# Minibinder design against a Rothia endonuclease domain-containing protein

The target is an endonuclease domain-containing protein from Rothia, and the sequence used may cover just one domain.

Target sequence: MTSPLQTTIDCARTLPIIDALCIADYFLHCRLVDYEVLAQHLRELSGRGVCTAREVARLMSMKAESPLETVARYWILTWGLVLPVEQVHLWVGGRTLRPDFLWEKERVILEVDGKVKYAGTFGEAAEDVVQNERRRQHELESMGYTVVRALWEDIVVHPERLRAKLARAGICEGPRRRM

Starting binder, 64 residues: MESEEEEELEDIIRALKAVREKVRRMKEEADEDDPEIIEAYEGILDYLEELIEFYEERLEELRQ

In silico complex, binder last:
């Protein structure tokens, strides 16, 4: 009988690291698999796919809500950049904002463009969407944040573009820390 | 030739589709009275479709 735990382990043995990581992150986020149980099984594996499985155990997270966030996190970790925090709420302009990635010391925010969430509104015209994004960015910039936007192409197809965008905002290699 | 990248993409797509089928079976075998687990499996299936679609589009670009 197939189980969520065994399926996650099988993916970690058979898929490329980024894809395996995306699957593991989502199973963890949905609480279909327990983090500590999965980590122990992946670390104790032997045979085919063990190197990938151990990297999944090292890199996996319950916090990623989309594949694009997982892939961006993978590159940030792999490049050894100063580590952000994820899913932190900021109070700005009388409302709560939740950036995808936050470097508080550097005053940098990374927003990945895979899905646009319109809090409390649906069916808005494209002009209204653009105006809301300009307002959000202006509010964050007035607080002293530099907002970096990265598209699917900047993260998945041409990850060097993500690295360049982060570097221009002042995010470079730093001391390694657990997230 | 150019077929090395094509073969790699084809292998990735095949593997993802195999995972998709495993998840479909887990959803079919899940407790029908637990809507949270059904919704979680549906979310994973949607996620897998996004990955498969991405790789299929890239494979199509290589073949043009």
């Amino acid at each position: 009988m197939t189980s969520p735990l065994q399926t996650t382990i099988d993916c970690a043995r058979t898929l490329p690291i980024i894809d395996a990581l995306c699957i593991a992150d989502y199973f963890l986020h949905c609480r279909l698999v327990d983090y500590e149980v999965l980590a122990q099984h992946l670390r104790e594996l032997s045979g085919r796919g063990v190197c990938t499985a151990r990297e999944v155990a090292r890199l996996m997270s319950m916090k990623a809500e989309s594949p694009l966030e997982t892939v961006a996190r993978y590159w940030i970790l792999t490049w050894g950049l100063v580590l952000p925090v994820e899913q932190v709420h900021l109070w700005v302009g009388g409302r709560t904002l939740r950036p995808d990635f936050l470097w508080e010391k550097e005053r940098v925010i990374l927003e990945v463009d895979g899905k646009v969430k319109y809090a409390g509104t649906f069916g808005e015209a494209a002009e209204d969407v653009v105006q809301n994004e300009r307002r959000r960015q202006h509010e964050l910039e007035s607080m002293g944040y530099t907002v970096v936007r990265a598209l699917w192409e900047d993260i998945v197809v041409h990850p060097e573009r993500l690295r360049a965008k982060l570097a221009r905002a002042g995010i470079c290699e730093g001391p390694r820390r657990r997230m | 030739m150019e077929s090395e990248e094509e073969e790699e993409l084809e292998d990735i797509i095949r593997a993802l589709k195999a995972v998709r089928e495993k998840v479909r079976r887990m959803k079919e075998e899940a407790d029908e009275d637990d809507p949270e687990i059904i919704e979680a499996y549906e979310g994973i299936l949607d996620y897998l479709e996004e990955l498969i679609e991405f790789y299929e589009e890239r494979l199509e670009e290589l073949r043009q």

The site is largely helical. Binder helix 1 runs along the target's N-terminal stretch, from T2 to P16. Helix 2 crosses a surface that extends from target L32, past Y26, I23 and D19, to P67 and W152. All structures and outcomes here are model predictions, and none has been checked by experiment. Each round alters the reference, meaning the best design so far, and is compared with it.

## Edges of the site

Round 1 makes A40W+Y41F, and predicted binding is essentially unchanged. Binder A40 touches target C30 and L32, whereas tryptophan lies against Y26 and C30 and adds a backbone hydrogen bond with target Y26. Binder F41 retains the tyrosine's contact with target L32, suggesting that the hydroxyl is dispensable there. Neither change is kept.

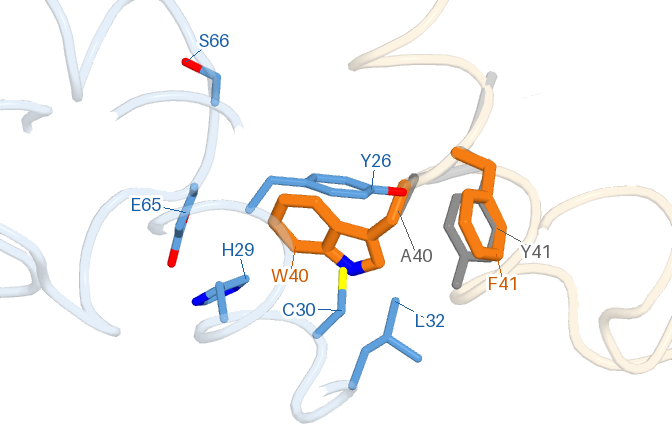
A40W+Y41F near target Y26, C30 and L32, with the old binder laid onto the new pose; close-ups show old side chains in gray, new ones in orange and target residues in blue. Here and below, any dashes link polar atoms that lie close in one sampled model; the description keeps to bonds found in a majority of the models.

In round 2, A15V+M26S scores below the reference. The variant cannot be placed reliably on the target. Binder A15 only grazes target L15, but M26 covers target T2, S3, P4 and T7. A small, polar serine probably cannot fill that space, though the two changes are not tested separately.

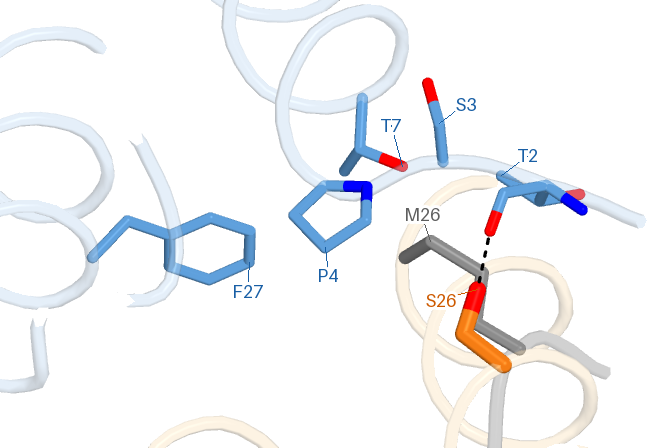
M26S beside target T2, S3, P4 and T7.

Round 3, E50P, leaves predicted affinity about level. The binder's glutamate only brushes target P67 and W152, and proline makes no consistent contact. Proline usually strains a helix, but no clear cost appears here. The starting design remains the reference.

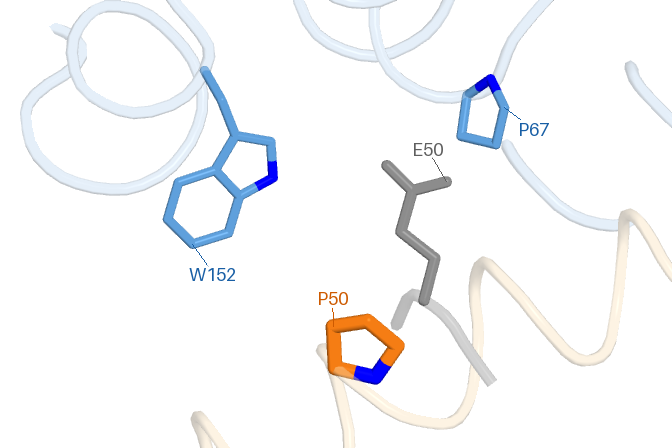
E50P near target P67 and W152.

## Along the two binder helices

With Y55F in round 4, predicted affinity falls. Binder Y55 rests against target D19 and hydrogen-bonds to it, while the phenylalanine variant has no dependable pose. Removing the hydroxyl leaves a nonpolar ring, so the likely explanation is that the aspartate loses its hydrogen-bond donor.

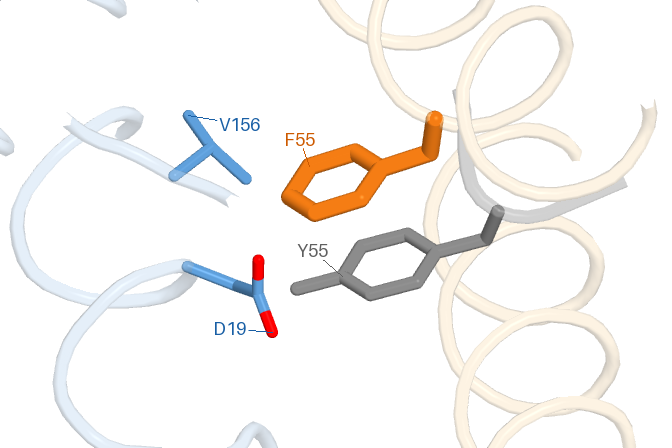
Y55F with target D19 and V156.

The round 5 variant, A40Y+F54M, is predicted to bind more weakly. Its placement is uncertain, so only the old contacts are informative: binder A40 meets target C30 and L32, and F54 meets target W152, V156 and V157. Flexible methionine may suit that hydrophobic patch less well than a flat ring, but the tyrosine could also be responsible.

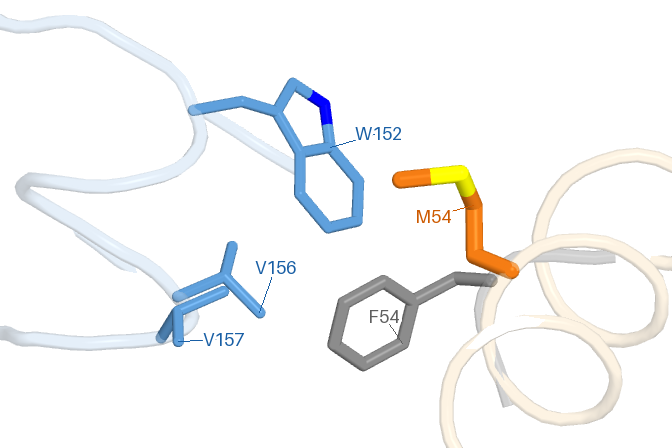
F54M near target W152, V156 and V157, with the variant laid onto the earlier design's pose.

Round 6 tries A15I, and the predicted effect is neutral. Where alanine scarcely reaches target L15, isoleucine sits against both T14 and L15, and binder K22 picks up target T2. The added contact brings no evident benefit, and the change is dropped.

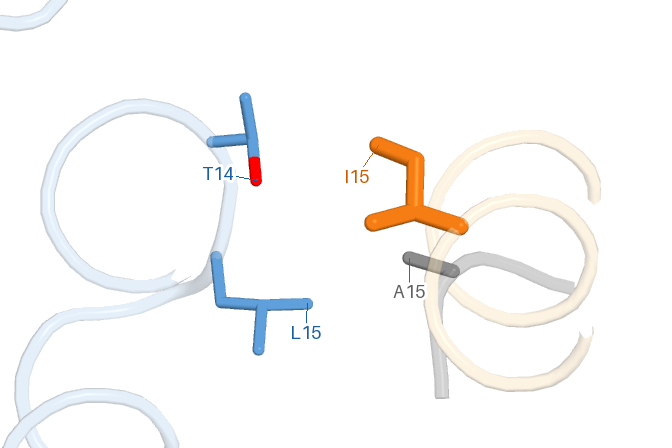
A15I beside target T14 and L15.

E50K, in round 7, also scores about level with the reference. The glutamate's faint contact with target P67 and W152 gives way to an equally faint one with V116. Since both proline and a charge reversal are tolerated, binder position 50 appears to contribute little in this design.

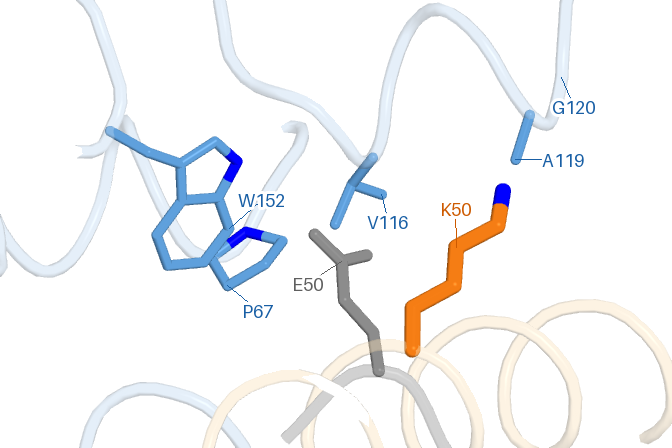
E50K among target P67, V116 and W152.

For Y47R in round 8, predicted binding is reduced. Binder Y47 lies on target C22, I23 and P67, and the arginine variant settles into no trustworthy pose. These neighbours are largely nonpolar and probably compensate poorly for burying a charge. The reference is still the starting design.

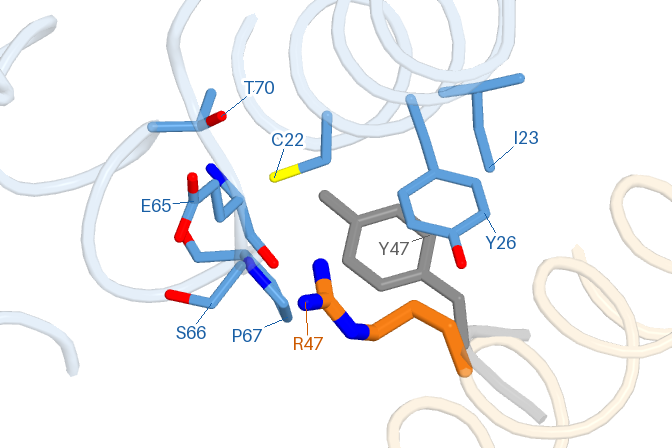
Y47R near target C22, I23, Y26 and P67, with the variant laid onto the earlier design's pose.

## Target D19, L32 and the W152 patch

Round 9 makes Y55H, and predicted affinity rises sharply. Histidine keeps the hydrogen bond to target D19 with a shorter side chain, and the surrounding contacts shift. Binder Y47 gains target S66, E50 settles against P67, and L51 reaches C22. Meanwhile binder L16 leaves target L15, A40 leaves C30, and K22 loses its salt bridge with target D10.

A compact donor may let helix 2 seat more favourably while still satisfying the aspartate, which phenylalanine cannot do. The Y55H design becomes the reference.

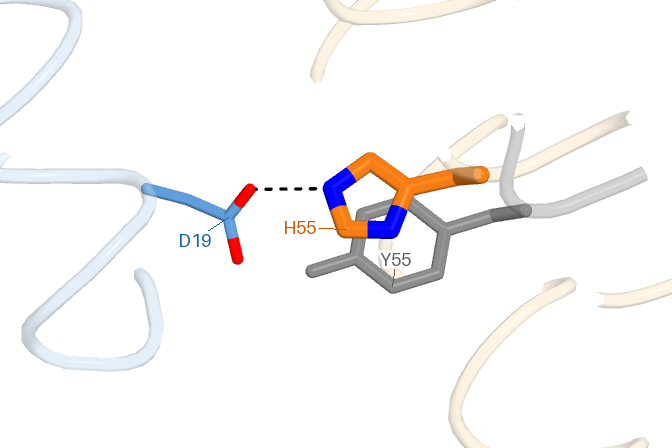
Y55H facing target D19.

In round 10, Y41R scores far below the new reference. Binder Y41 now touches both target P4 and L32, but arginine retains only L32. Binder L51 also loses target P67, and gains elsewhere, including the restored salt bridge between binder K22 and target D10, do not compensate. Together with the tolerated phenylalanine of round 1, this suggests that position 41 needs an uncharged ring against its nonpolar neighbours.

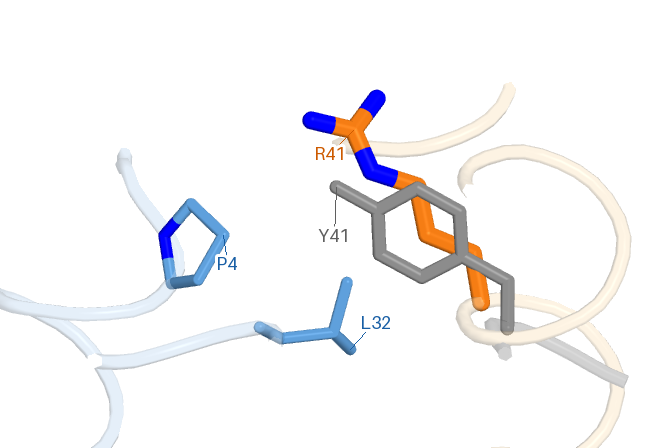
Y41R between target P4 and L32.

The predicted effect of H55R in round 11 is strongly negative. This is despite arginine replacing the hydrogen bond to target D19 with a salt bridge. Binder F54 moves from target P67 and L68 toward V156, and binder E57 loses target W152. The salt bridge from binder K22 to target D10 returns here too. The long side chain plausibly displaces this end of the helix, so reach seems to matter more than complementary charge.

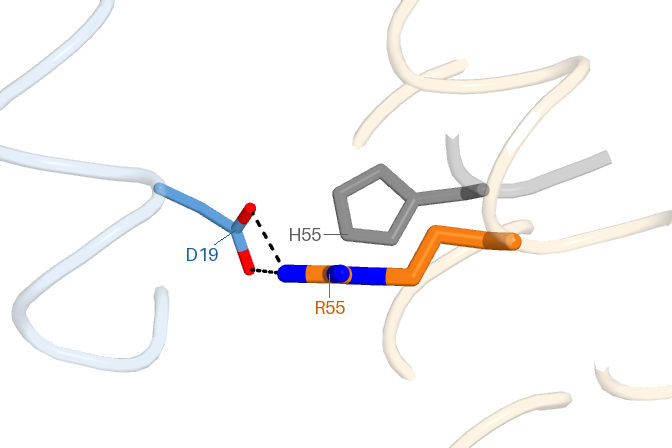
H55R opposite target D19.

Round 12 combines V23R+F54A, and predicted affinity drops steeply. No reliable pose emerges. In the reference, binder V23 is only just in contact with target F27, while F54 nestles among target P67, L68 and W152. Alanine would leave that hydrophobic patch uncovered, and arginine may bring a charge close to target F27. Either could account for the loss, and the Y55H design stays the reference.

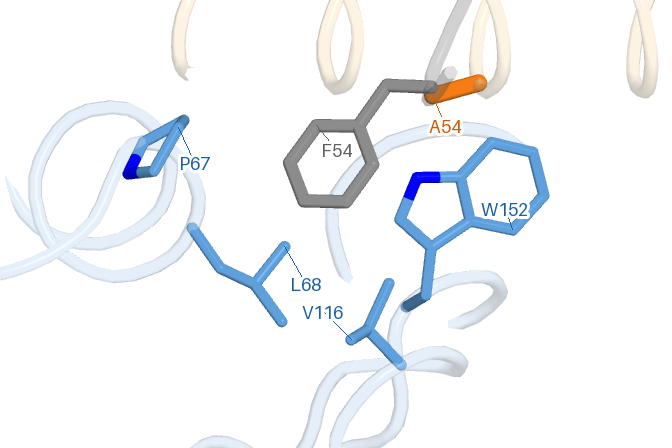
F54A with target P67, L68 and W152.

## Around target Y26 and the ends of the site

The round 13 variant, M26F+I44A, is predicted to bind more tightly. Binder F26 covers the same target residues as methionine did: T2, S3, P4 and T7. Binder I44 spans target Y26, F27 and L32, whereas alanine touches only Y26, and binder V19 loses target C11. A rigid ring may fit the target's N-terminus better, or the smaller residue may relieve crowding, but the contacts do not settle this. Both changes join H55 in the reference.

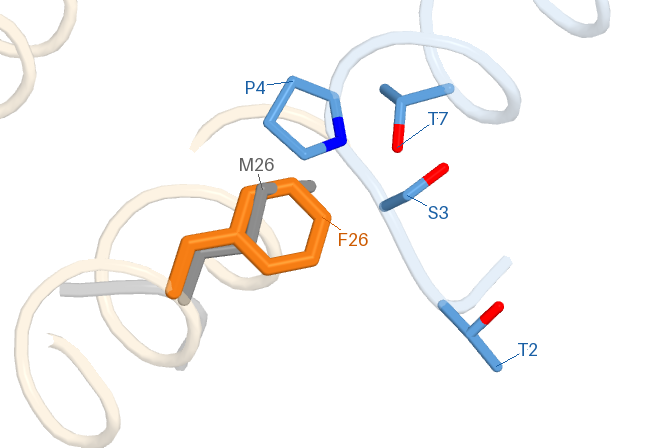
M26F against target T2, S3, P4 and T7.

With G43V in round 14, the predicted effect is negative. The binder's glycine hardly meets target Y26, and valine presses against both Y26 and C30. More contact is thus no help here. The branched side chain may crowd a spot where the helix needs to approach closely.

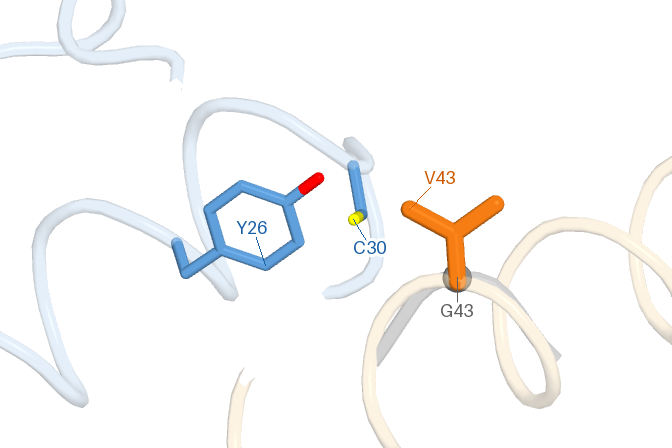
G43V next to target Y26 and C30.

Round 15, A40Y+E61I, scores below the reference. Tyrosine adds target C30 to the alanine's contact with L32. Binder E61 lightly touches target K115 and W152, isoleucine finds no lasting partner, and binder R58 gains target V156. These contacts offer no clear explanation. A40Y has now appeared in two unfavourable pairs, but never alone.

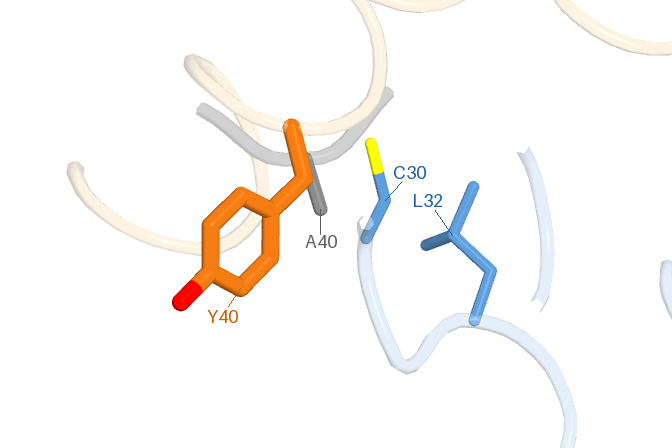
A40Y beside target C30 and L32.

Predicted binding is about the same after E57R+R58E in round 16. Binder E57 forms a salt bridge with target K115, while R57 pairs with target E153 and lies against W152. Position 58 trades a marginal contact with target V157 for one with W152. Nearby charges of both signs apparently let one arrangement stand in for the other. The swap is not kept.

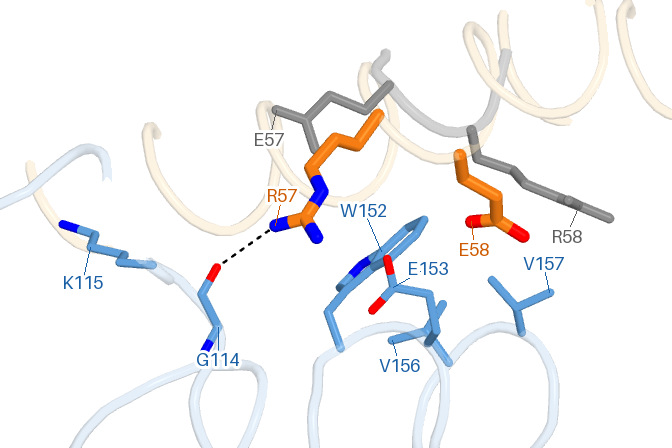
E57R+R58E near target K115, W152, E153 and V157.

Round 17 makes A40D+Y47L, and predicted binding is improved. Binder D40 keeps the alanine's contact with target L32 and adds C30, plus a backbone hydrogen bond with target Y26. At position 47, leucine gives up the tyrosine's hydrogen bond to the target C22 backbone and its contact with S66. It retains target C22, Y26 and P67 and adds I23.

Helix 1 engages further, with binder L16 on target L15, V19 on C11 and K22 on T2. Binder Y41 loses target P4, and E50 and L51 lose P67. Leucine plausibly suits the nonpolar surface where arginine fared poorly, although the gain belongs to the pair. Both changes are kept.

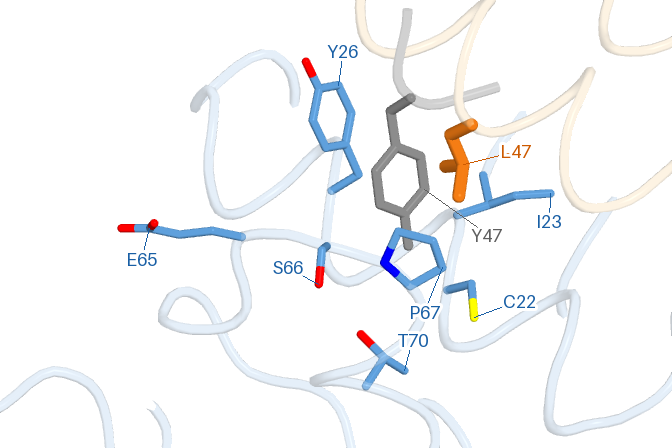
Y47L among target C22, I23, Y26 and P67.

## The resulting interface

The best design carries M26F+A40D+I44A+Y47L+Y55H. It scores far above the start, and its modelled interface is confident.

Final sequence: MESEEEEELEDIIRALKAVREKVRRFKEEADEDDPEIIEDYEGALDLLEELIEFHEERLEELRQ

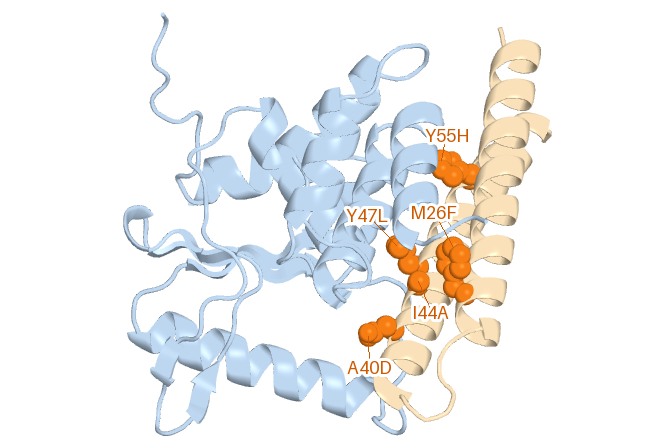
The whole final complex, with the target in pale blue, the binder in pale orange and side chains that differ from the start as orange spheres.

The predictions favour a mostly hydrophobic binder face with a compact hydrogen-bond donor opposite target D19. Histidine at binder position 55 is the clearest single gain, ahead of tyrosine, phenylalanine and arginine. Binder positions 41 and 47 suit uncharged side chains: an aromatic ring against target L32, and leucine or tyrosine against target C22, I23 and P67.

Evidence from paired changes favours phenylalanine at binder position 26, over the target's N-terminus, and at 54, beside target W152. It also supports aspartate at 40 and alanine at 44, next to target Y26. Binder I12, L16, V19, I37, L48 and L51 supply further nonpolar contact but were never varied, while positions 15, 50, 57 and 58 tolerate some substitution.

The models argue against arginine at binder positions 41, 47 and 55, valine in place of G43 and, less certainly, small residues at 26 or 54. An extra contact or salt bridge is not by itself enough to raise predicted affinity.